The target is a bacterial SGNH hydrolase-type esterase domain-containing protein, shown here as: MKDDHPSPDTATGSPVLFLALGDSYTVGEGVAPEACWPHQVAGRLRAEGWPLAPPVILARTGWSTADLLAALPTVPAGPYDLVSVLIGVNDQYRGGTPAAYRPALSALLEQAVARAGGEPGRVVVISIPDWSRTPFATGRDRRRVAAAIAAFNRVNRAEAARCGAAYVDITPLTSRRAGDPAFLAPDGLHPSGRHYAEWAQLILPTARSVLT

The starting design is a 67-residue minibinder: SKTERYALLDAEYFIFKAQGDAKKYGLTKKEALRIILEELKEDVETFNGPQGDRYRIVIKILEKLLS

Structure prediction before any mutation:
């Protein structure tokens, strides 16, 4: 058995800083902020002994990648120990193409890495949810929506790999839950707190690894 | 315009949200939409630039719908 890996410092030293970048799926549209996945991940890391400060959330319902990039100067520069990026679903919803999305995402990831002290290994790109089977998608071509989401997520995965960031694929889980009201907020589109707990469970091992 | 097209899509979402909120809070759809509209009006005061321009159009669309 290998020697113990370094545990988080439980002394009154420097707090661990987490910047969460995104849109409605990061700010927690339809639930209390504490029920959204960034706060749930932070809470679980604190329970493991990491001295996490409250997450800095830069996210708003309806934000495209360009909207998020333009808003970045409004938060402290960092450096952050963990930076998450969950964006692109509104680019897709508005009819953007993967080809147009890629350079916008690349520019955002450059800034995320800068906020992470120039260390791409501190950055986690999270796949966008597949909303094609939610009640919000009623009357739409669900297969076309699902295919577009998959195409955007191929860009997300490729760009994470290119810049050296970690990648978490939440999308299959979101597909499995899309039709179950217990896993949706009242708007019939966004996750409930219970569903965000499942996102947090998927994200947590990668977030822990980034910090170790 | 591109900004107007995006605003129409945003308005579509807020109309859908109002249906869910109406169910959750025991409101009519119009009552739920009026509450959303008032929240948007407060939020837009904190936005500048193209995002603010887009949300101002959303507000006008929703006001017209409720008139």
């Amino acid at each position: 058995m290998k020697d113990d890996h370094p545990s988080p410092d439980t002394a009154t030293g420097s707090p661990v800083l987490f910047l969460a970048l995104g849109d409605s799926y990061t700010v927690g549209e339809g639930v209390a902020p504490e029920a959204c996945w960034p706060h749930q991940v932070a809470g679980r890391l604190r329970a493991e002994g990491w001295p996490l400060a409250p997450p800095v959330i830069l996210a708003r319902t309806g934000w495209s990648t360009a909207d998020l990039l333009a808003a970045l100067p409004t938060v402290p520069a960092g450096p952050y120990d963990l930076v998450s990026v969950l964006i692109g679903v509104n680019d897709q919803y508005r009819g953007g193409t993967p080809a147009a999305y890629r350079p916008a995402l690349s520019a955002l990831l450059e800034q995320a890495v800068a906020r992470a002290g120039g260390e791409p290994g501190r950055v986690v790109v999270i796949s966008i949810p597949d909303w094609s089977r939610t009640p919000f998608a009623t009357g739409r071509d669900r297969r076309r929506v699902a295919a577009a989401i998959a195409a955007f997520n191929r860009v997300n995965r490729a760009e994470a790999a290119r810049c050296g960031a970690a990648y978490v694929d939440i999308t299959p889980l979101t597909s499995r839950r899309a039709g179950d009201p217990a896993f949706l907020a009242p708007d019939g589109l966004h996750p409930s707190g219970r569903h965000y707990a499942e996102w947090a469970q998927l994200i947590l091992p990668t977030a822990r690894s980034v910090l170790t | 315009s591109k900004t107007e097209r995006y605003a129409l899509l945003d308005a579509e979402y807020f109309i859908f949200k109002a249906q869910g909120d109406a169910k959750k809070y025991g409101l009519t759809k119009k009552e739920a939409l009026r509450i959303i509209l008032e929240e948007l009006k407060e939020d837009v005061e904190t936005f500048n630039g193209p995002q603010g321009d887009r949300y101002r159009i959303v507000i006008k669309i929703l006001e017209k719908l409720l008139s």

The binder's first helix lies across a hydrophobic patch formed by target Tyr93, Pro135 and Phe136, and along the target loop from Pro186 to His190. Salt bridges link binder Asp10, Glu12 and Lys17 to target Arg94, Arg140 and Glu29, respectively. Nearby, the binder's 47–51 loop and third helix meet the target's Arg60–Asp67 stretch.

Nothing here has been assayed: all structures and effects on binding are model predictions. Each step mutates the best design so far, called the template, and is compared with it.

In the D43R/F47M/R54F variant, predicted recognition of the target is poorer, and the model cannot place the binder reliably. In the template, Asp43 grazes target Arg60, Phe47 rests against target Arg60 and Trp63, and Arg54 pairs with target Asp67. Putting a positive charge near Arg60 and removing a salt bridge could both hurt, but their effects cannot be separated.

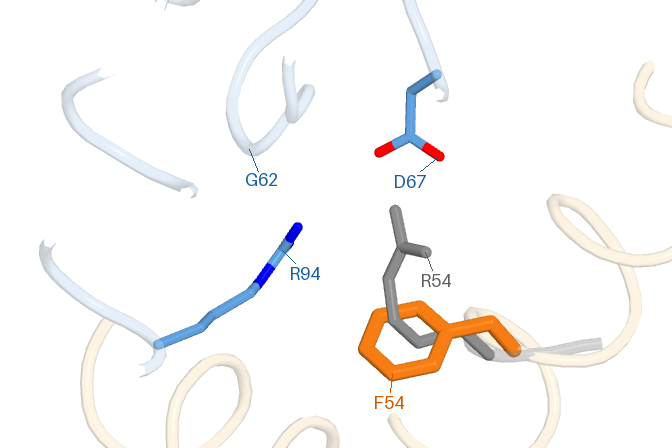
R54F overlaid on the template's pose near target Gly62, Asp67 and Arg94, with the old side chain gray, the new one orange and target residues blue. These views use one predicted model apiece and draw its polar contacts as dashes; the discussion ignores those that don't recur across predictions.

Introduced alone, F47T tightens predicted binding. Threonine gives up the ring's contact with target Trp63, but stays against target Arg60 and now hydrogen-bonds to it. Binder Gln51 also gains hydrogen bonds to target Trp63 and the Thr61 backbone. A smaller, polar residue may let the loop settle more comfortably here. Thr47 joins the template.

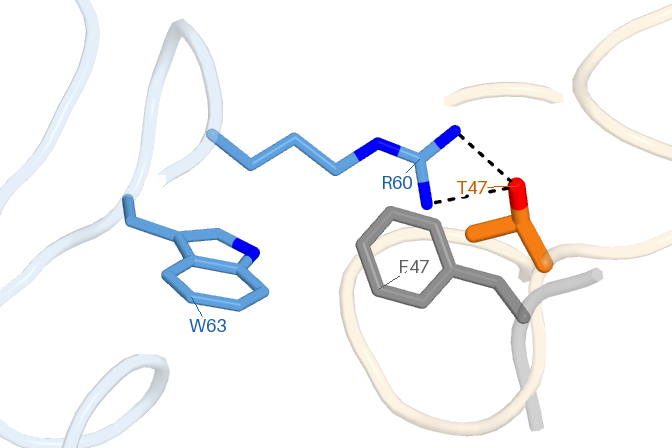
F47T beside target Arg60 and Trp63.

The model suggests that F16L/T47K/R54L leaves affinity far lower than before, with no dependable binding mode. Leucine replaces the broad Phe16 ring that covers target Pro135, Phe136, Asp187 and Gly188. Lysine brings a positive charge toward target Arg60, and Leu54 cannot pair with target Asp67. Any of these could contribute.

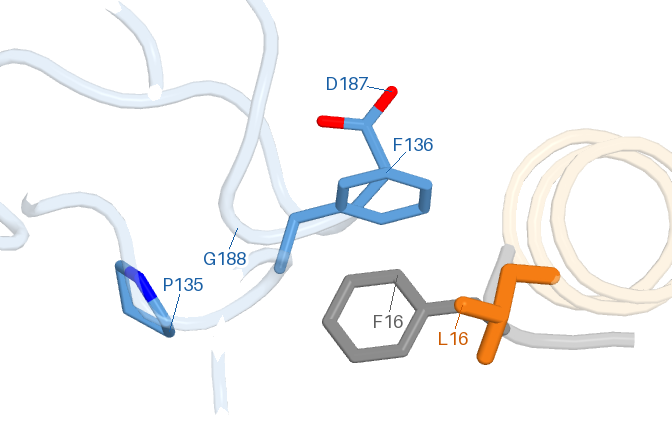
F16L among target Pro135, Phe136, Asp187 and Gly188.

Computed affinity after E12L/F16E/R54Y stands far below the template's, and the complex is again poorly defined. Leu12 cannot reproduce the glutamate's bonds to target Arg140 and Tyr93, and Tyr54 lacks the charge that matches target Asp67. Glu16 would put an acid on a largely nonpolar surface beside the target's own Asp187, probably an unfavorable setting.

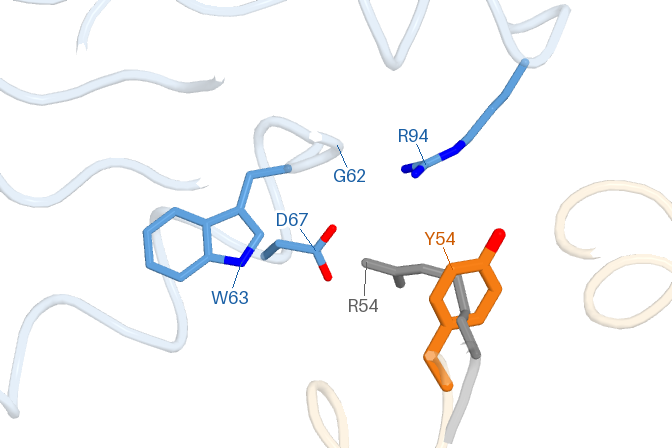
R54Y overlaid on the template's pose near target Gly62, Trp63, Asp67 and Arg94.

With L9I/G20A/D43Y, predicted recognition is much poorer, and no convincing arrangement emerges. The template's Leu9 nestles against target Tyr93 and Arg94, while Gly20 and Asp43 only brush target Pro186 and Arg60. Isoleucine branches closer to the backbone than leucine and may fit less well, though the other mutations both add bulk and could share the blame.

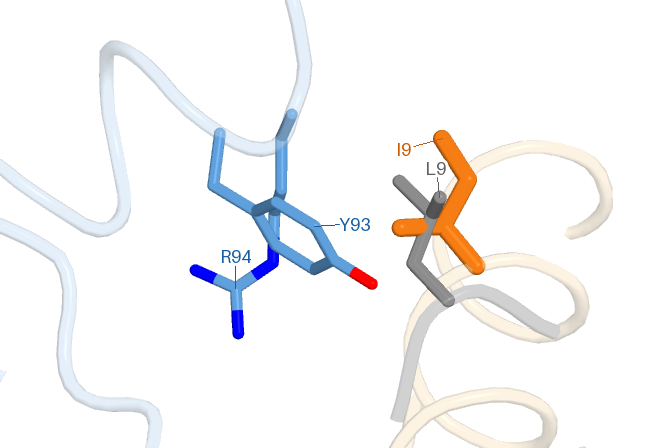
L9I next to target Tyr93 and Arg94.

Engineered into the template, G49A strengthens modelled binding. Neither glycine nor alanine makes a lasting contact with the target. Neighboring Asn48, however, now lies against target Asp67 and hydrogen-bonds to its backbone, while binder Glu12 and Thr47 lose their hydrogen bonds to target Tyr93 and Arg60. Alanine allows fewer backbone conformations, so the benefit may come from shaping the loop. Ala49 is kept.

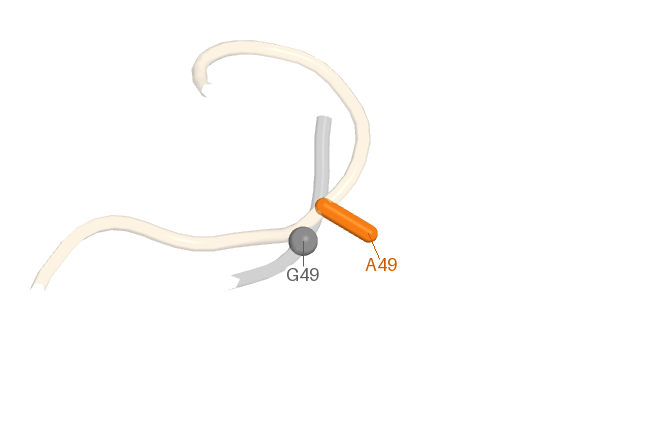
G49A, with no target residue close enough to be drawn.

The model suggests that Y55N lowers affinity. Tyrosine hydrogen-bonds to the backbone of target Thr61, whereas asparagine, probably too short, makes no persistent contact. The binder's hold on target Arg60 shifts too: Thr47 trades packing for a hydrogen bond, Asp43 loses a salt bridge and Thr46 loses a hydrogen bond. The template keeps Tyr55.

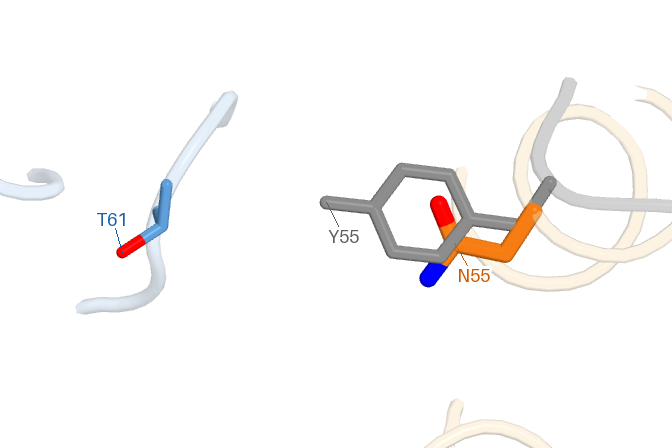
Y55N near target Thr61.

Predicted affinity after G20M stands about level with the template's. Where glycine only skims target Pro186, methionine reaches target Asp187. In exchange, binder Phe16 loses contact with Asp187 and Lys17 loses its salt bridge to target Glu29. Gain and loss appear to cancel, and Gly20 stays.

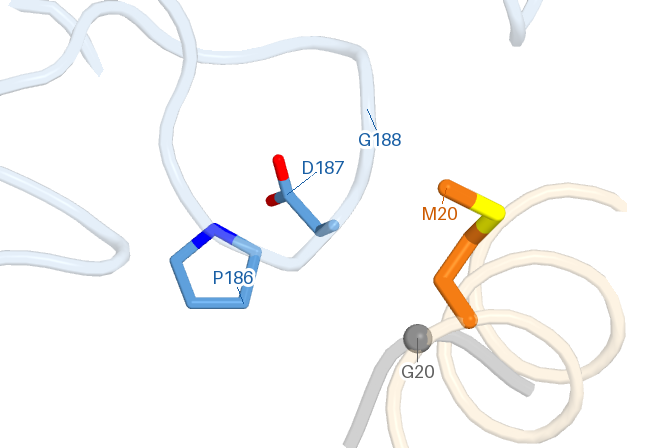
G20M alongside target Pro186, Asp187 and Gly188.

In the R5N/Y6F/Y55F variant, modelled recognition falls sharply and the binder's position becomes uncertain. Arg5 has no regular partner in the template, and Tyr6 leans on target Arg94. Phe55 keeps the ring but lacks the hydroxyl to bond with the backbone of target Thr61. That would agree with the Y55N result, although this combination does not isolate it.

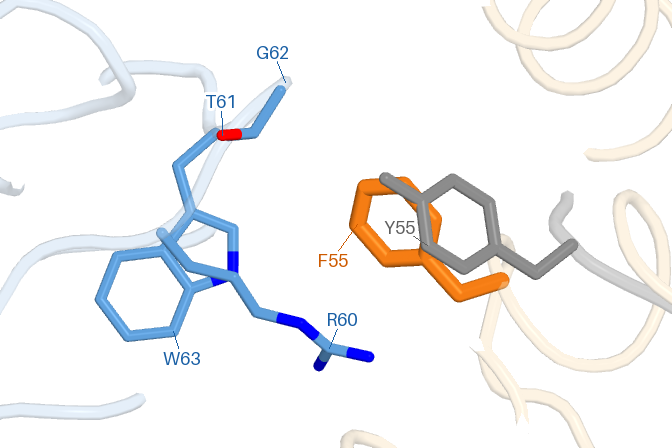
Y55F beside target Arg60, Thr61, Gly62 and Trp63.

On its own, G20F greatly loosens predicted binding. The new ring touches target Pro135, Pro186, Asp187 and Gly188, far more surface than glycine reaches, while binder Asn48 stops packing against target Asp67. The contacts alone do not explain so large a drop. One possibility is that a rigid ring crowds a space to which flexible methionine can adapt.

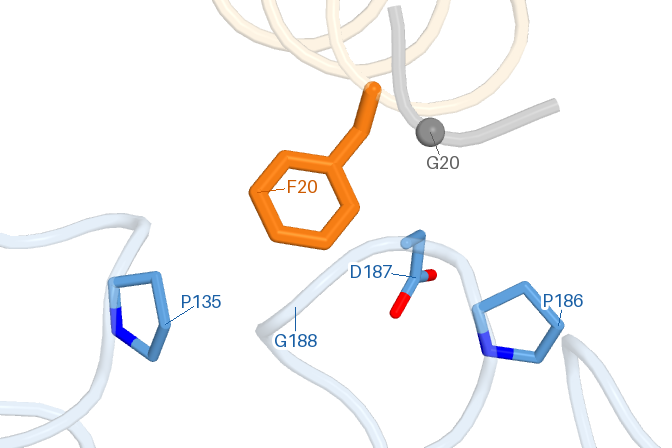
G20F among target Pro135, Pro186, Asp187 and Gly188.

The model suggests that E12Q leaves affinity far lower, and it finds no trustworthy placement for the binder. Glutamine is almost the same size and shape as glutamate, but being neutral it cannot form the salt bridge with target Arg140. As this is the only mutation, it points strongly to a need for negative charge at position 12.

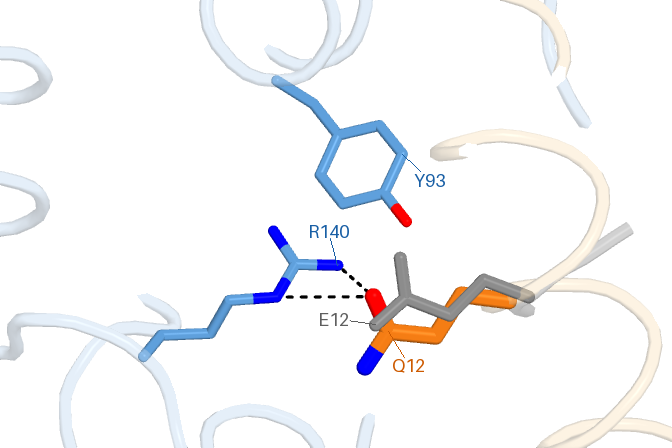
E12Q near target Tyr93 and Arg140.

Expected affinity after D21Y stands above the template's. Aspartate has no stable contact, whereas tyrosine lies against target Pro186 and Asp187. Rings stack well on proline, and removing an acid near Asp187 may also help. Elsewhere, binder Arg5 bonds to the backbone of target Arg94, and Pro50 meets target Trp63. Thr47 replaces Thr46 in bonding to target Arg60, while Asn48 leaves target Asp67. Tyr21 is carried forward.

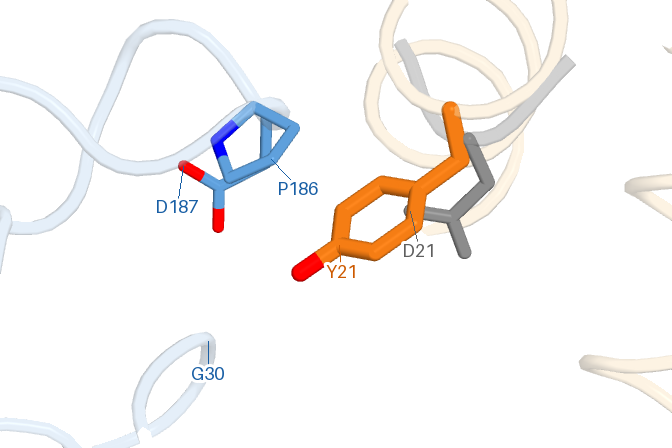
D21Y beside target Gly30, Pro186 and Asp187.

For L9K/F16Y/R54N, predicted recognition is far poorer. Lys9 retains leucine's contacts but brings a positive charge close to target Arg140. Tyr16 hydrogen-bonds to the backbones of target Phe136 and Asp187, yet no longer covers Pro135 and Gly188. Asn54 gives up the salt bridge to target Asp67 and a hydrogen bond to the Gly62 backbone. Binder Tyr13, Lys17 and Tyr21 also stop packing against Asp187. The new hydrogen bonds apparently cannot offset the combined damage.

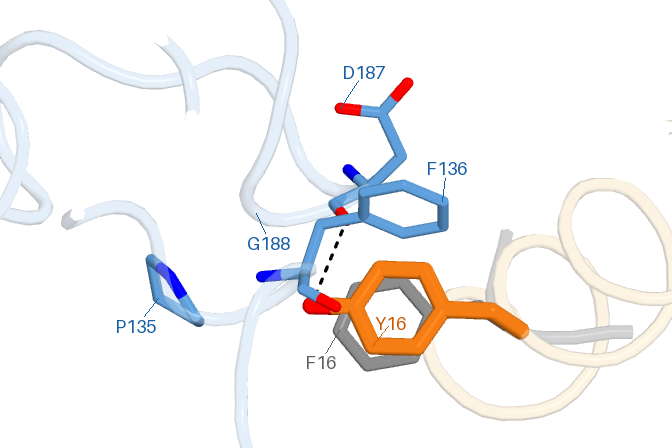
F16Y among target Pro135, Phe136, Asp187 and Gly188.

Built into the template, Y6I/D43Q tightens computed binding. Isoleucine rests on target Arg94 as tyrosine did, while glutamine swaps a salt bridge with target Arg60 for a glancing touch. Binder Gln51 gains a hydrogen bond to the backbone of target Thr61, but the contacts that Arg5, Thr47 and Pro50 picked up with D21Y disappear. These changes offer no clear reason for the improvement. Both mutations are kept.

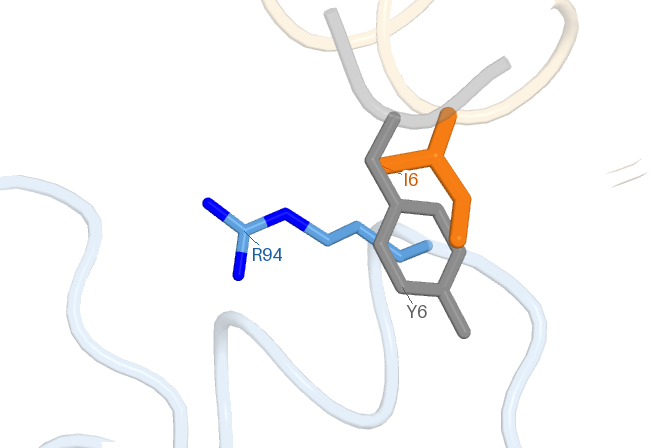
Y6I against target Arg94.

The model suggests that K24E leaves affinity lower than before. Both side chains lie against target Pro186, and the only contact lost is the packing of binder Tyr13 on target Asp187. Charge is a plausible cause, since glutamate adds an acid near a target loop that already carries one. Lys24 remains.

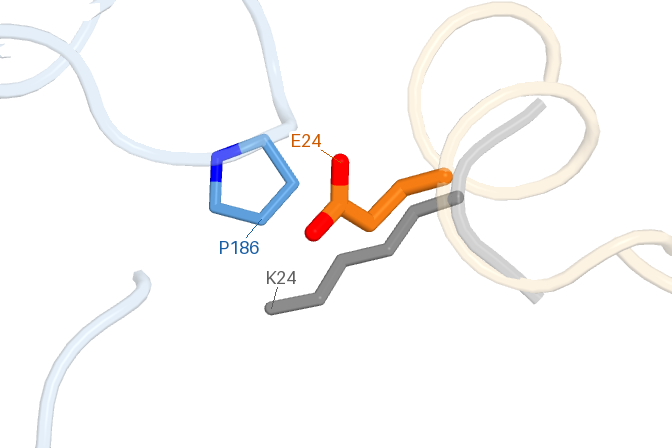
K24E next to target Pro186.

Predicted affinity after I6D/Q51G/G52N stands above the template's. Asp6 still sits against target Arg94, now with a complementary charge, though without a salt bridge. Gly51 surrenders glutamine's hydrogen bonds to target Thr61 and Trp63, while Asn52 makes a new one to target Arg60, where glycine had no steady contact. Binder Pro50 gains backbone hydrogen bonds with Arg60 and Trp63 and settles against target Asp67. Moving the glycine may let the loop reshape, but no single mutation can take the credit. All three enter the template.

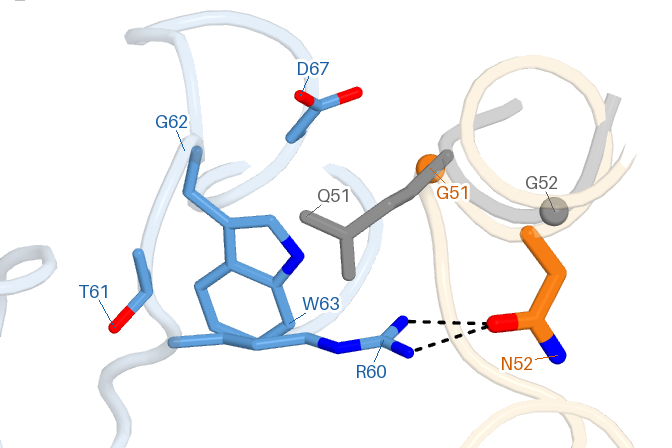
Q51G and G52N near target Arg60, Thr61, Gly62, Trp63 and Asp67.

In the D10N/K17E variant, predicted recognition is much poorer, with no well-defined complex. Asn10 removes the charge that pairs with target Arg94. Glu17 reverses the charge that pairs with target Glu29, and would sit near target Asp187 as well. Losing these salt bridges likely explains the result, though their separate importance is unknown.

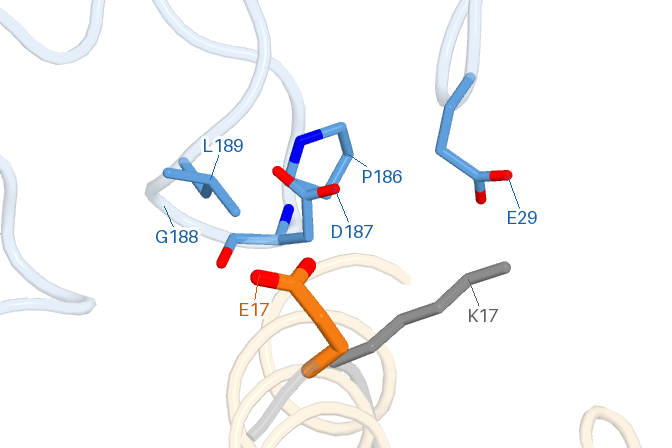
K17E overlaid on the template's pose near target Glu29, Pro186, Asp187, Gly188 and Leu189.

The best design overall is therefore the template produced by I6D/Q51G/G52N. Relative to the start it carries Y6D/D21Y/D43Q/F47T/G49A/Q51G/G52N, and it is predicted to bind far better, with a confidently modelled interface.

Its sequence is: SKTERDALLDAEYFIFKAQGYAKKYGLTKKEALRIILEELKEQVETTNAPGNDRYRIVIKILEKLLS

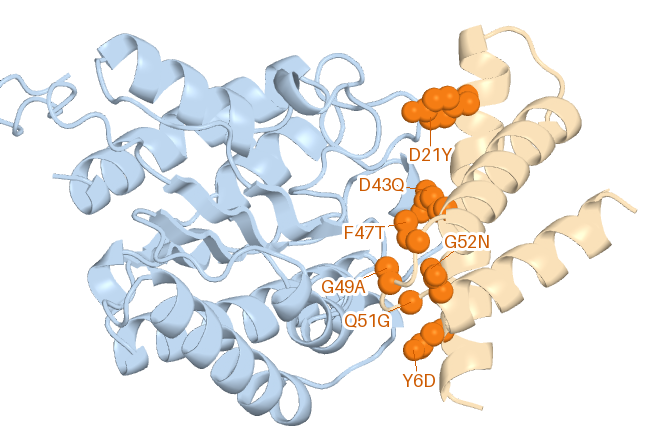
The whole final complex, with the target pale blue, the binder pale orange and side chains that differ from the start as orange spheres.

The predictions favor a first helix that combines nonpolar packing with matched charges. Binder Leu9 covers target Tyr93 and Arg94, while Phe16 covers Pro135 and Phe136. Tyr13, never varied, packs on target Phe136 and Leu189 and hydrogen-bonds to Asp187 and His190. A tyrosine at 21 extends the interface over target Pro186. The clearest charge preference is for glutamate at 12, facing target Arg140, and lysine is preferred to glutamate at 24. Asp10 and Lys17 also look worth keeping, on evidence from changing them together.

Around target Arg60 to Asp67, the predictions favor polar partners and a well-shaped binder loop: threonine at 47, alanine at 49, and the Gly51–Asn52 pair, which arrives together with Asp6. In the best design, Pro50 packs on target Asp67, Ala70 and Ala71, Arg54 pairs with Asp67, and Tyr55 reaches the Thr61 backbone.

The modelled results argue against neutralizing Glu12, shortening Tyr55, placing phenylalanine at 20 or adding acids near target Asp187. Replacing Leu9, Phe16 or Arg54 also looks risky, although each is changed only alongside other mutations.